The site on this DUF1367 family protein posed a mixed chemical problem. Methionine, tryptophan and alanine side chains offered a nonpolar surface, while nearby carboxylates, glutamines and exposed backbone groups needed polar partners to replace any water that a binder displaced. All structures and binding effects described here were predicted by computation, and none was measured.

Target sequence: MPTVNLHRGDDGKLSGISERDQRAYAKFRKRLESLGDESIVFSWVEPRSGPYHRRFFAMVGQLFDMQEQFQDEEDLLCWLKVGAGHCDLVPGPHGKPVALPKSIKWAKLDQAEFEPVARSIWAFARSLHASRFLWPHLTDQQGASAIETFLAGFGE

Starting 90-residue minibinder: NDELSEKILRRLELFARRLSRRAAEFEEAVENGSDDDEIAYLRHRALTILSFIYISFSEKELKDFARSNPKFSPVYDMLKKAEKVLKEAR

Structure prediction before any mutation:
Amino acid sequence: MPTVNLHRGDDGKLSGISERDQRAYAKFRKRLESLGDESIVFSWVEPRSGPYHRRFFAMVGQLFDMQEQFQDEEDLLCWLKVGAGHCDLVPGPHGKPVALPKSIKWAKLDQAEFEPVARSIWAFARSLHASRFLWPHLTDQQGASAIETFLAGFGE
Amino acid sequence: NDELSEKILRRLELFARRLSRRAAEFEEAVENGSDDDEIAYLRHRALTILSFIYISFSEKELKDFARSNPKFSPVYDMLKKAEKVLKEAR
Repeated sequence: MPTVNLHRGDDGKLSGISERDQRAYAKFRKRLESLGDESIVFSWVEPRSGPYHRRFFAMVGQLFDMQEQFQDEEDLLCWLKVGAGHCDLVPGPHGKPVALPKSIKWAKLDQAEFEPVARSIWAFARSLHASRFLWPHLTDQQGASAIETFLAGFGE
Repeated sequence: NDELSEKILRRLELFARRLSRRAAEFEEAVENGSDDDEIAYLRHRALTILSFIYISFSEKELKDFARSNPKFSPVYDMLKKAEKVLKEAR
């Protein structure tokens, strides 16, 4: 679904933050003018800080490069979310609970909500359990070195 | 023993191939005049893989493995070429 980024000018009117956003907003405004008695559904969110979001996904990509347990970066991310507790527990088809990872997309979390989740993910990644799972062929010291080398590159 | 050597070879091949890919992305970014932040990020990403390989294996272990396993010799050459590119970067 396309997203349009808007800002409020000094005159109190909304406009796109880029030419692309302004064209999309103008198209939306035109649709509103043509509605008559029809209704339209739209949603809005406050955007997250791009730098924090981009940094987090860069970190996931680097961790993915350092391991062989997951063949898909999305599977690694889901595992990190579950390990950090960023998930809902639901009944599974065989009667045992199943963890469903929650979204961390910028449209659903602001920076104040996102930072604690990211911090919990990296705390889980530092755990002995996570290290042993990612690198069962390494000693505990080697696994700890791998995690700390990775995190040090991002100032964590 | 032969099974263990094949596991080590497959693991080293995976990480050496990843390292080589990231080093090539770094070289391309330098050649194309990408911004300094992107170049620094790409170099860091490659160096992290290199550091991880050396957490797992010493230089001597890699050399010895390359001498006793002809299939690894081209992988070892790939790793050393990528390392040289990253250490000689501006």

The binder met the target with two helices. On the first, R11, R18 and R22 made polar contacts along target residues F64 to E68, while L14 and F15 lay against the same stretch. On the second, Y41, H44, R45, T48, I49, F52 and I55 formed a strip reaching from target A58 to target W135 and Q142. This sequence served as the initial lead, and each design was made from, and compared with, the current lead.

F52E+S56V greatly reduced predicted binding. Binder F52 had rested against target M66, W135 and A146, and binder S56 had only grazed target L138 and Q142. The mutant could not be placed reliably on the target, so its contacts were unknown. Burying a carboxylate among nonpolar groups is costly, which made F52E a plausible cause, although its effect was not separated from that of S56V.

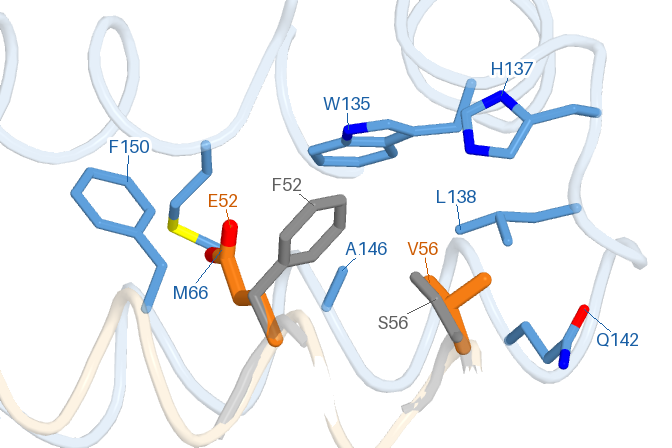
F52E+S56V is overlaid on the earlier pose near target M66, W135, L138, Q142 and A146, with old side chains in gray, new ones in orange and target residues in blue. These views use one predicted model apiece and draw its polar contacts as dashes; a bond that most other predictions lack is treated as absent in the text.

The predicted effect of F15Q+S56H was strongly negative. Binder F15 had covered target M66 and Q67, and no dependable bound arrangement emerged for the mutant. Glutamine may have been a poor substitute for an aromatic face beside methionine, and histidine may have crowded the edge of the site near target L138 and Q142.

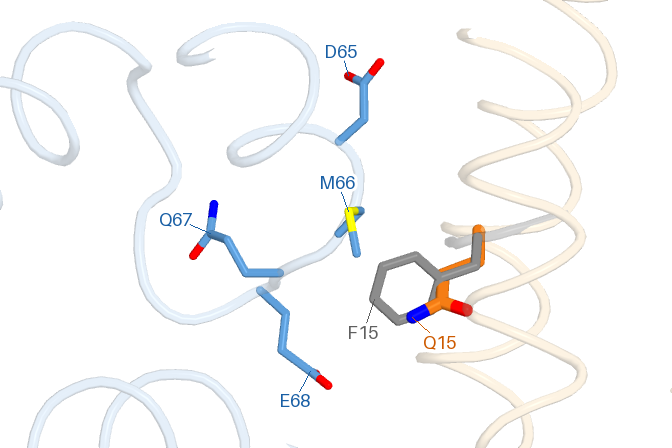
F15Q is overlaid on the earlier pose beside target D65, M66, Q67 and E68.

T48S+I55L was expected to hurt binding substantially. Serine at binder position 48 kept the hydrogen bond to target Q62 but, lacking the methyl group of threonine, no longer reached target M66. Binder L55 still lay against target S145 and A146, but lost both the packing and the backbone hydrogen bond that I55 had made with target Q142. A new contact between binder F52 and target L138 apparently did not compensate, suggesting that even conservative changes of shape mattered here.

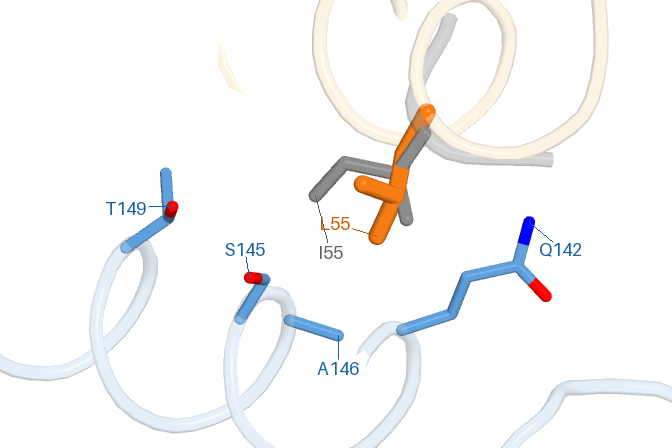
I55L is shown with target Q142, S145, A146 and T149.

With L14I+F52H, predicted binding was sharply reduced. Binder L14 had touched target E68, and binder F52 had occupied the patch formed by target M66, W135 and A146. The position of the mutant was uncertain. Histidine retains a ring but is smaller and more polar than phenylalanine, and the branching of isoleucine suits helices less well than leucine, so either mutation could have contributed.

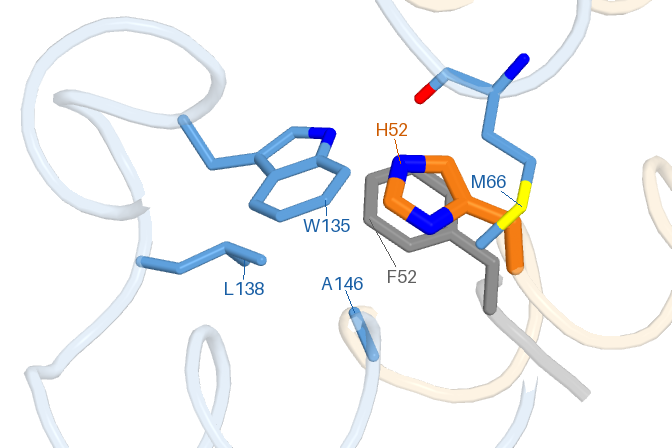
F52H is shown among target M66, W135, L138 and A146.

S20A+H44N improved predicted binding, and this design became the current lead. Binder position 20 had no persistent contact with the target as either serine or alanine. Binder H44 had leaned on target G153, whereas N44 only brushed target Q62, so the contacts did not explain the gain. Alanine may have stabilized the first helix, but neither mutation was tested alone.

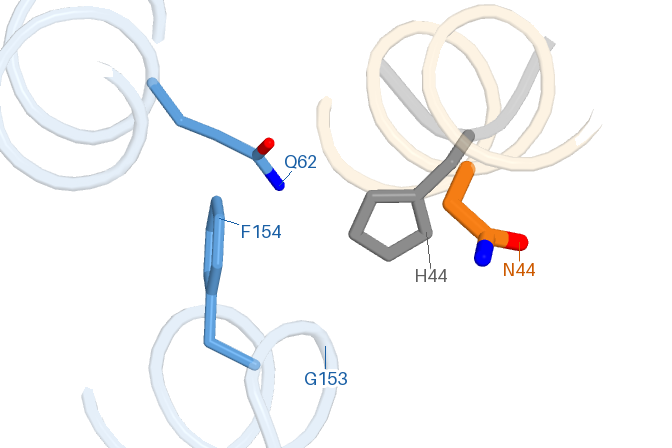
H44N is shown near target Q62, G153 and F154.

Y41L+T48Y had a large negative effect on predicted binding. In the current lead, binder Y41 spanned target A58 and F154, and leucine maintained neither contact. Binder Y48 lay against target Q62 and T149, but gave up the threonine's hydrogen bond to Q62 and its contact with target M66. These losses probably outweighed a new backbone hydrogen bond from binder R45 to target Q62.

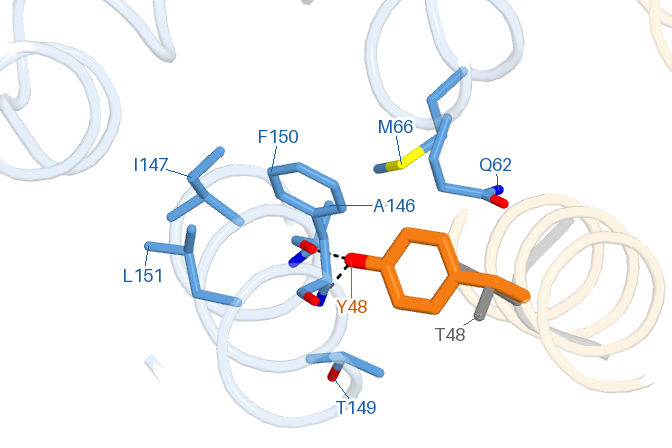
T48Y is shown with target Q62, M66, A146, T149 and F150.

For L14N+R45Y, predicted binding was much reduced. Binder N14 formed a hydrogen bond to target E68, which L14 had only skimmed in the current lead. Binder Y45 kept the hydrogen bond to the backbone of target G61 and also bonded to target Q62 and D65, but could not reproduce the arginine's salt bridge with D65. Elsewhere, binder F15 gained contact with target E68, binder R18 lost its bond to the backbone of target F64, and binder I49 parted from target D65. The added hydrogen bonds may have been offset by the way the bulky ring disturbed the fit around that aspartate.

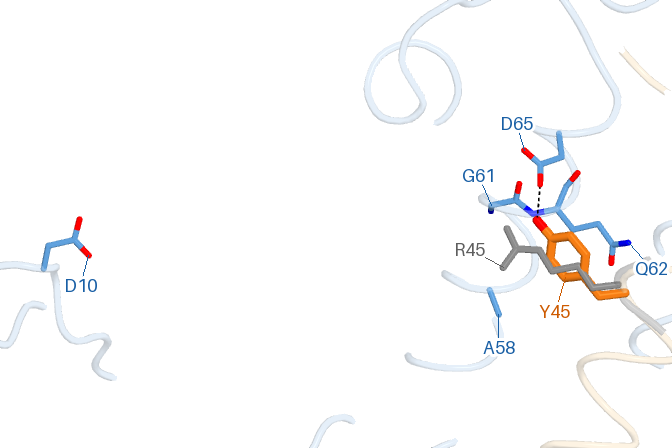
R45Y is shown beside target A58, G61, Q62 and D65.

F15L+R21T was expected to hurt binding severely. Binder F15 had contacted target M66 and Q67, while binder R21 had no stable partner on the target, and the mutant gave no trustworthy complex. Together with the F15Q design, this suggested that position 15 preferred a broad aromatic ring even to another hydrophobic group. Threonine could also have weakened the first helix.

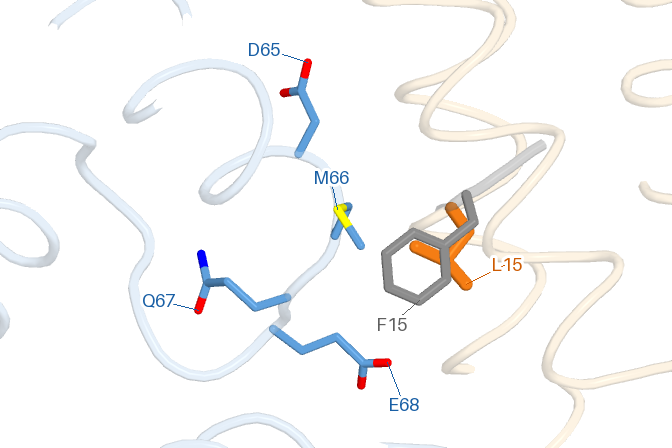
F15L is shown with target D65, M66, Q67 and E68.

The predicted effect of R21Y+F52G was large and negative. Binder R21 had made no lasting target contact, but glycine at position 52 removed the entire side chain that had met target M66, W135 and A146. No binding mode could be assigned with confidence. An uncovered nonpolar patch and a more flexible second helix were both reasonable explanations.

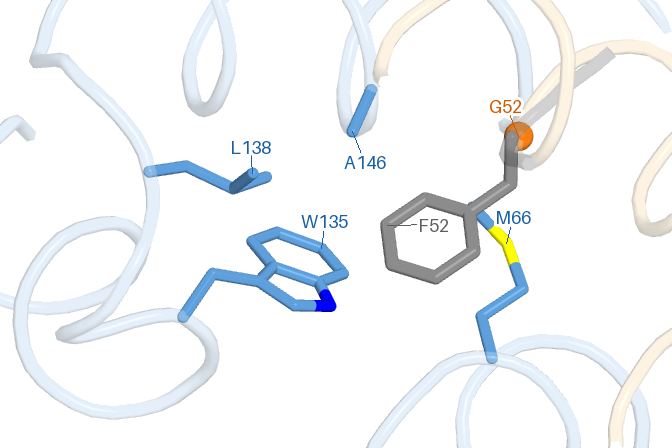
F52G is shown near target M66, W135, L138 and A146.

R18Y+Y41S reduced predicted binding by a wide margin. Binder R18 had hydrogen-bonded to the backbone of target F64, D65 and Q67, and binder Y41 had covered target A58 and F154. The new contacts could not be established because the mutant's placement was unreliable. Tyrosine's single hydroxyl was unlikely to replace the several donors of a guanidinium group, and serine was probably too short to stand in for a ring.

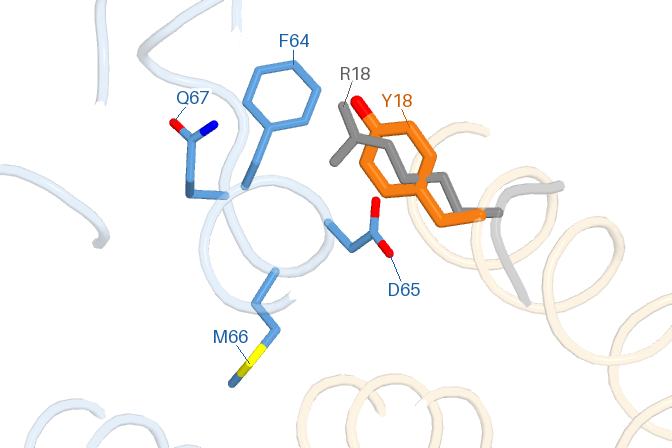
R18Y is overlaid on the earlier pose next to target F64, D65, M66 and Q67.

Predicted binding was reduced by R11S+R45N. Binder R11 had lain against target E68 and H137 and formed a salt bridge with E68, whereas S11 made only a hydrogen bond to that glutamate. Binder N45 stayed against target Q62 and made a backbone hydrogen bond to it, but lost the links to target G61 and D65. Binder Y41 and T48 also lost packing with target A58 and Q62, respectively. The removal of two salt bridges may have been cushioned by new contacts from binder F15, R18 and R22 to target E68, D65 and Q62, respectively, that of R18 being another salt bridge.

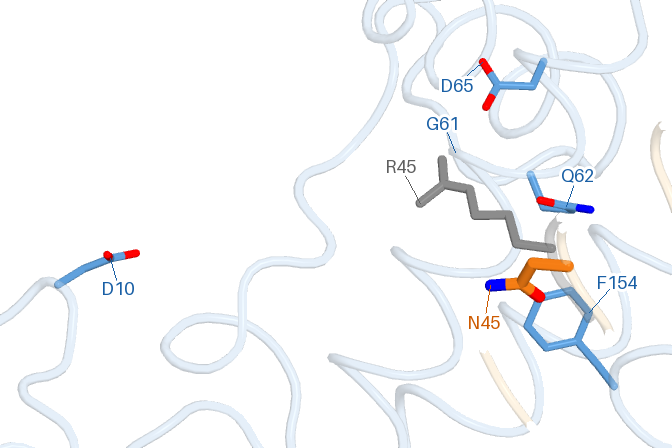
R45N is shown with target G61, Q62, D65 and F154.

R21L+S51Y was expected to hurt binding. Neither arginine nor leucine at binder position 21 engaged the target consistently, and both serine and tyrosine at position 51 made only glancing contact with target T149. The contacts offered no explanation for this result.

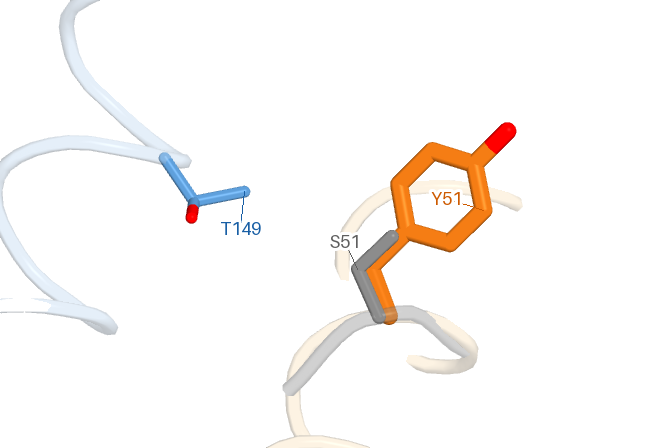
S51Y is shown beside target T149.

With R11K+F52Y, the predicted effect was strongly negative. Binder R11 had engaged target E68 and H137, and binder F52 had sat against target M66, W135 and A146, but the mutant complex was too uncertain to interpret. The added hydroxyl may have lacked room or a polar partner in that patch. Lysine, though still positive, may also have failed to match the reach and geometry of arginine.

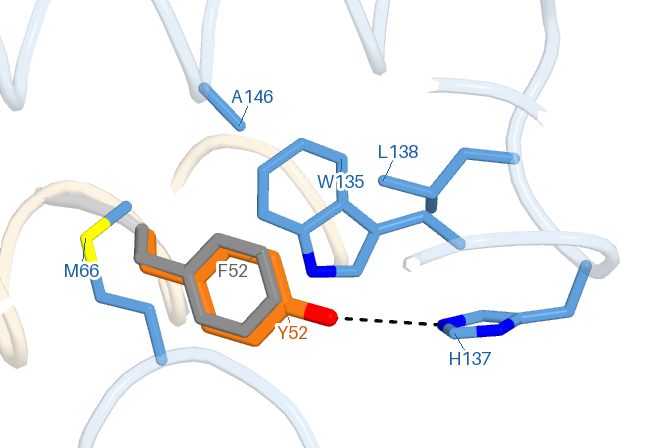
F52Y is shown among target M66, W135, H137, L138 and A146.

R45H+S58P had a positive predicted effect and was carried forward as the current lead. Binder H45 remained against target Q62, exchanged the salt bridge with target D65 for a hydrogen bond, and no longer bonded to target G61. Binder F15 gained a contact with target D65. Position 58 lay in a binder loop and had no sustained target contact before or after. Proline may have restrained that loop favorably, but the contacts did not show which mutation produced the gain.

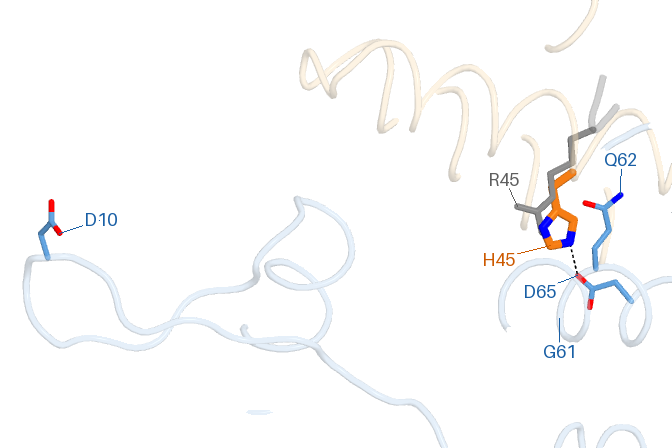
R45H is shown near target G61, Q62 and D65.

H45R+S56G improved predicted binding, and this design became the current lead. The restored binder R45 regained its salt bridge with target D65 and its hydrogen bond to the backbone of target G61, and also bonded to target Q62. Binder G56, like the serine before it, only grazed target L138 and Q142. Binder Y41 lost contact with target F154, and binder T48 lost its hydrogen bond to target Q62. The richer polar network of arginine may have helped, as may extra room or backbone freedom at position 56, but the two were not separated.

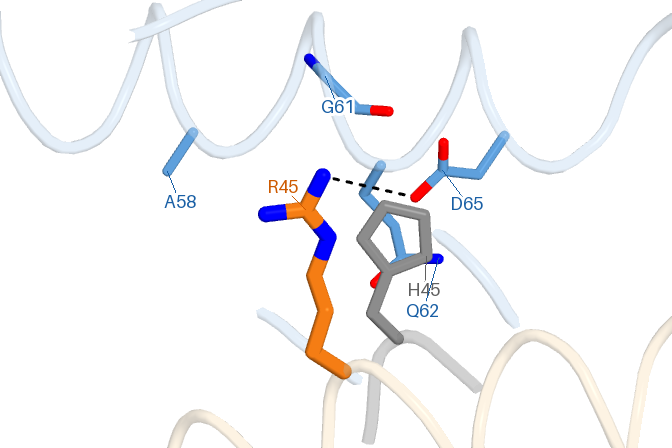
H45R is shown with target A58, G61, Q62 and D65.

This design was the best overall, and its predicted binding was greatly improved over the start. Because position 45 had returned to arginine, its net mutations were S20A+H44N+S56G+S58P.

Final sequence: NDELSEKILRRLELFARRLARRAAEFEEAVENGSDDDEIAYLRNRALTILSFIYIGFPEKELKDFARSNPKFSPVYDMLKKAEKVLKEAR

The final interface was predicted with confidence and preserved most of the original contacts. In addition, binder R21 formed salt bridges with target E19 and D65, binder N44 hydrogen-bonded to the backbone of target G153, and binder T48 lay against target Q62 and T149 as well as M66.

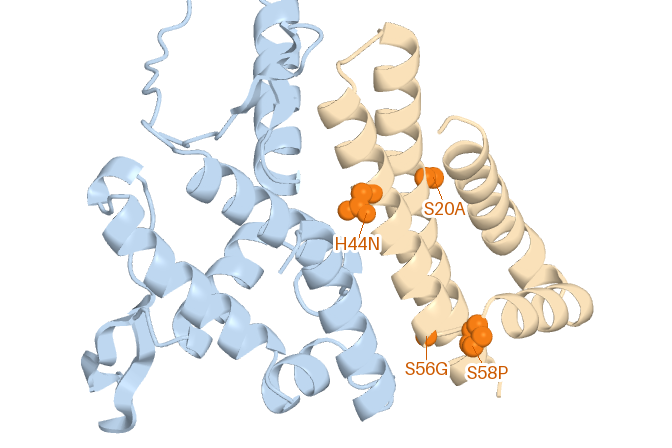
The final complex is shown with the target in pale blue, the binder in pale orange and the side chains that differ from the start as orange spheres.

Overall, the predictions favored a binder that covered target M66 with nonpolar groups and met the neighboring acids with arginines. Phenylalanine was preferred at binder positions 15 and 52, supported by the branched side chains of T48, I49 and I55. Binder R11 paired with target E68, binder R18 bonded to the backbone around target D65, and binder R21, R22 and R45 paired with its carboxylate, although histidine at position 45 also appeared in an improved design. The predictions argued against a charged, more polar or absent side chain at binder position 52, loss of the ring at 15, tyrosine at 18 or 45, and changes of shape at 48 and 55, with the caution that every mutation was assessed as part of a pair. They favored keeping these central contacts intact and placing small side chains at the rim of the interface or outside it.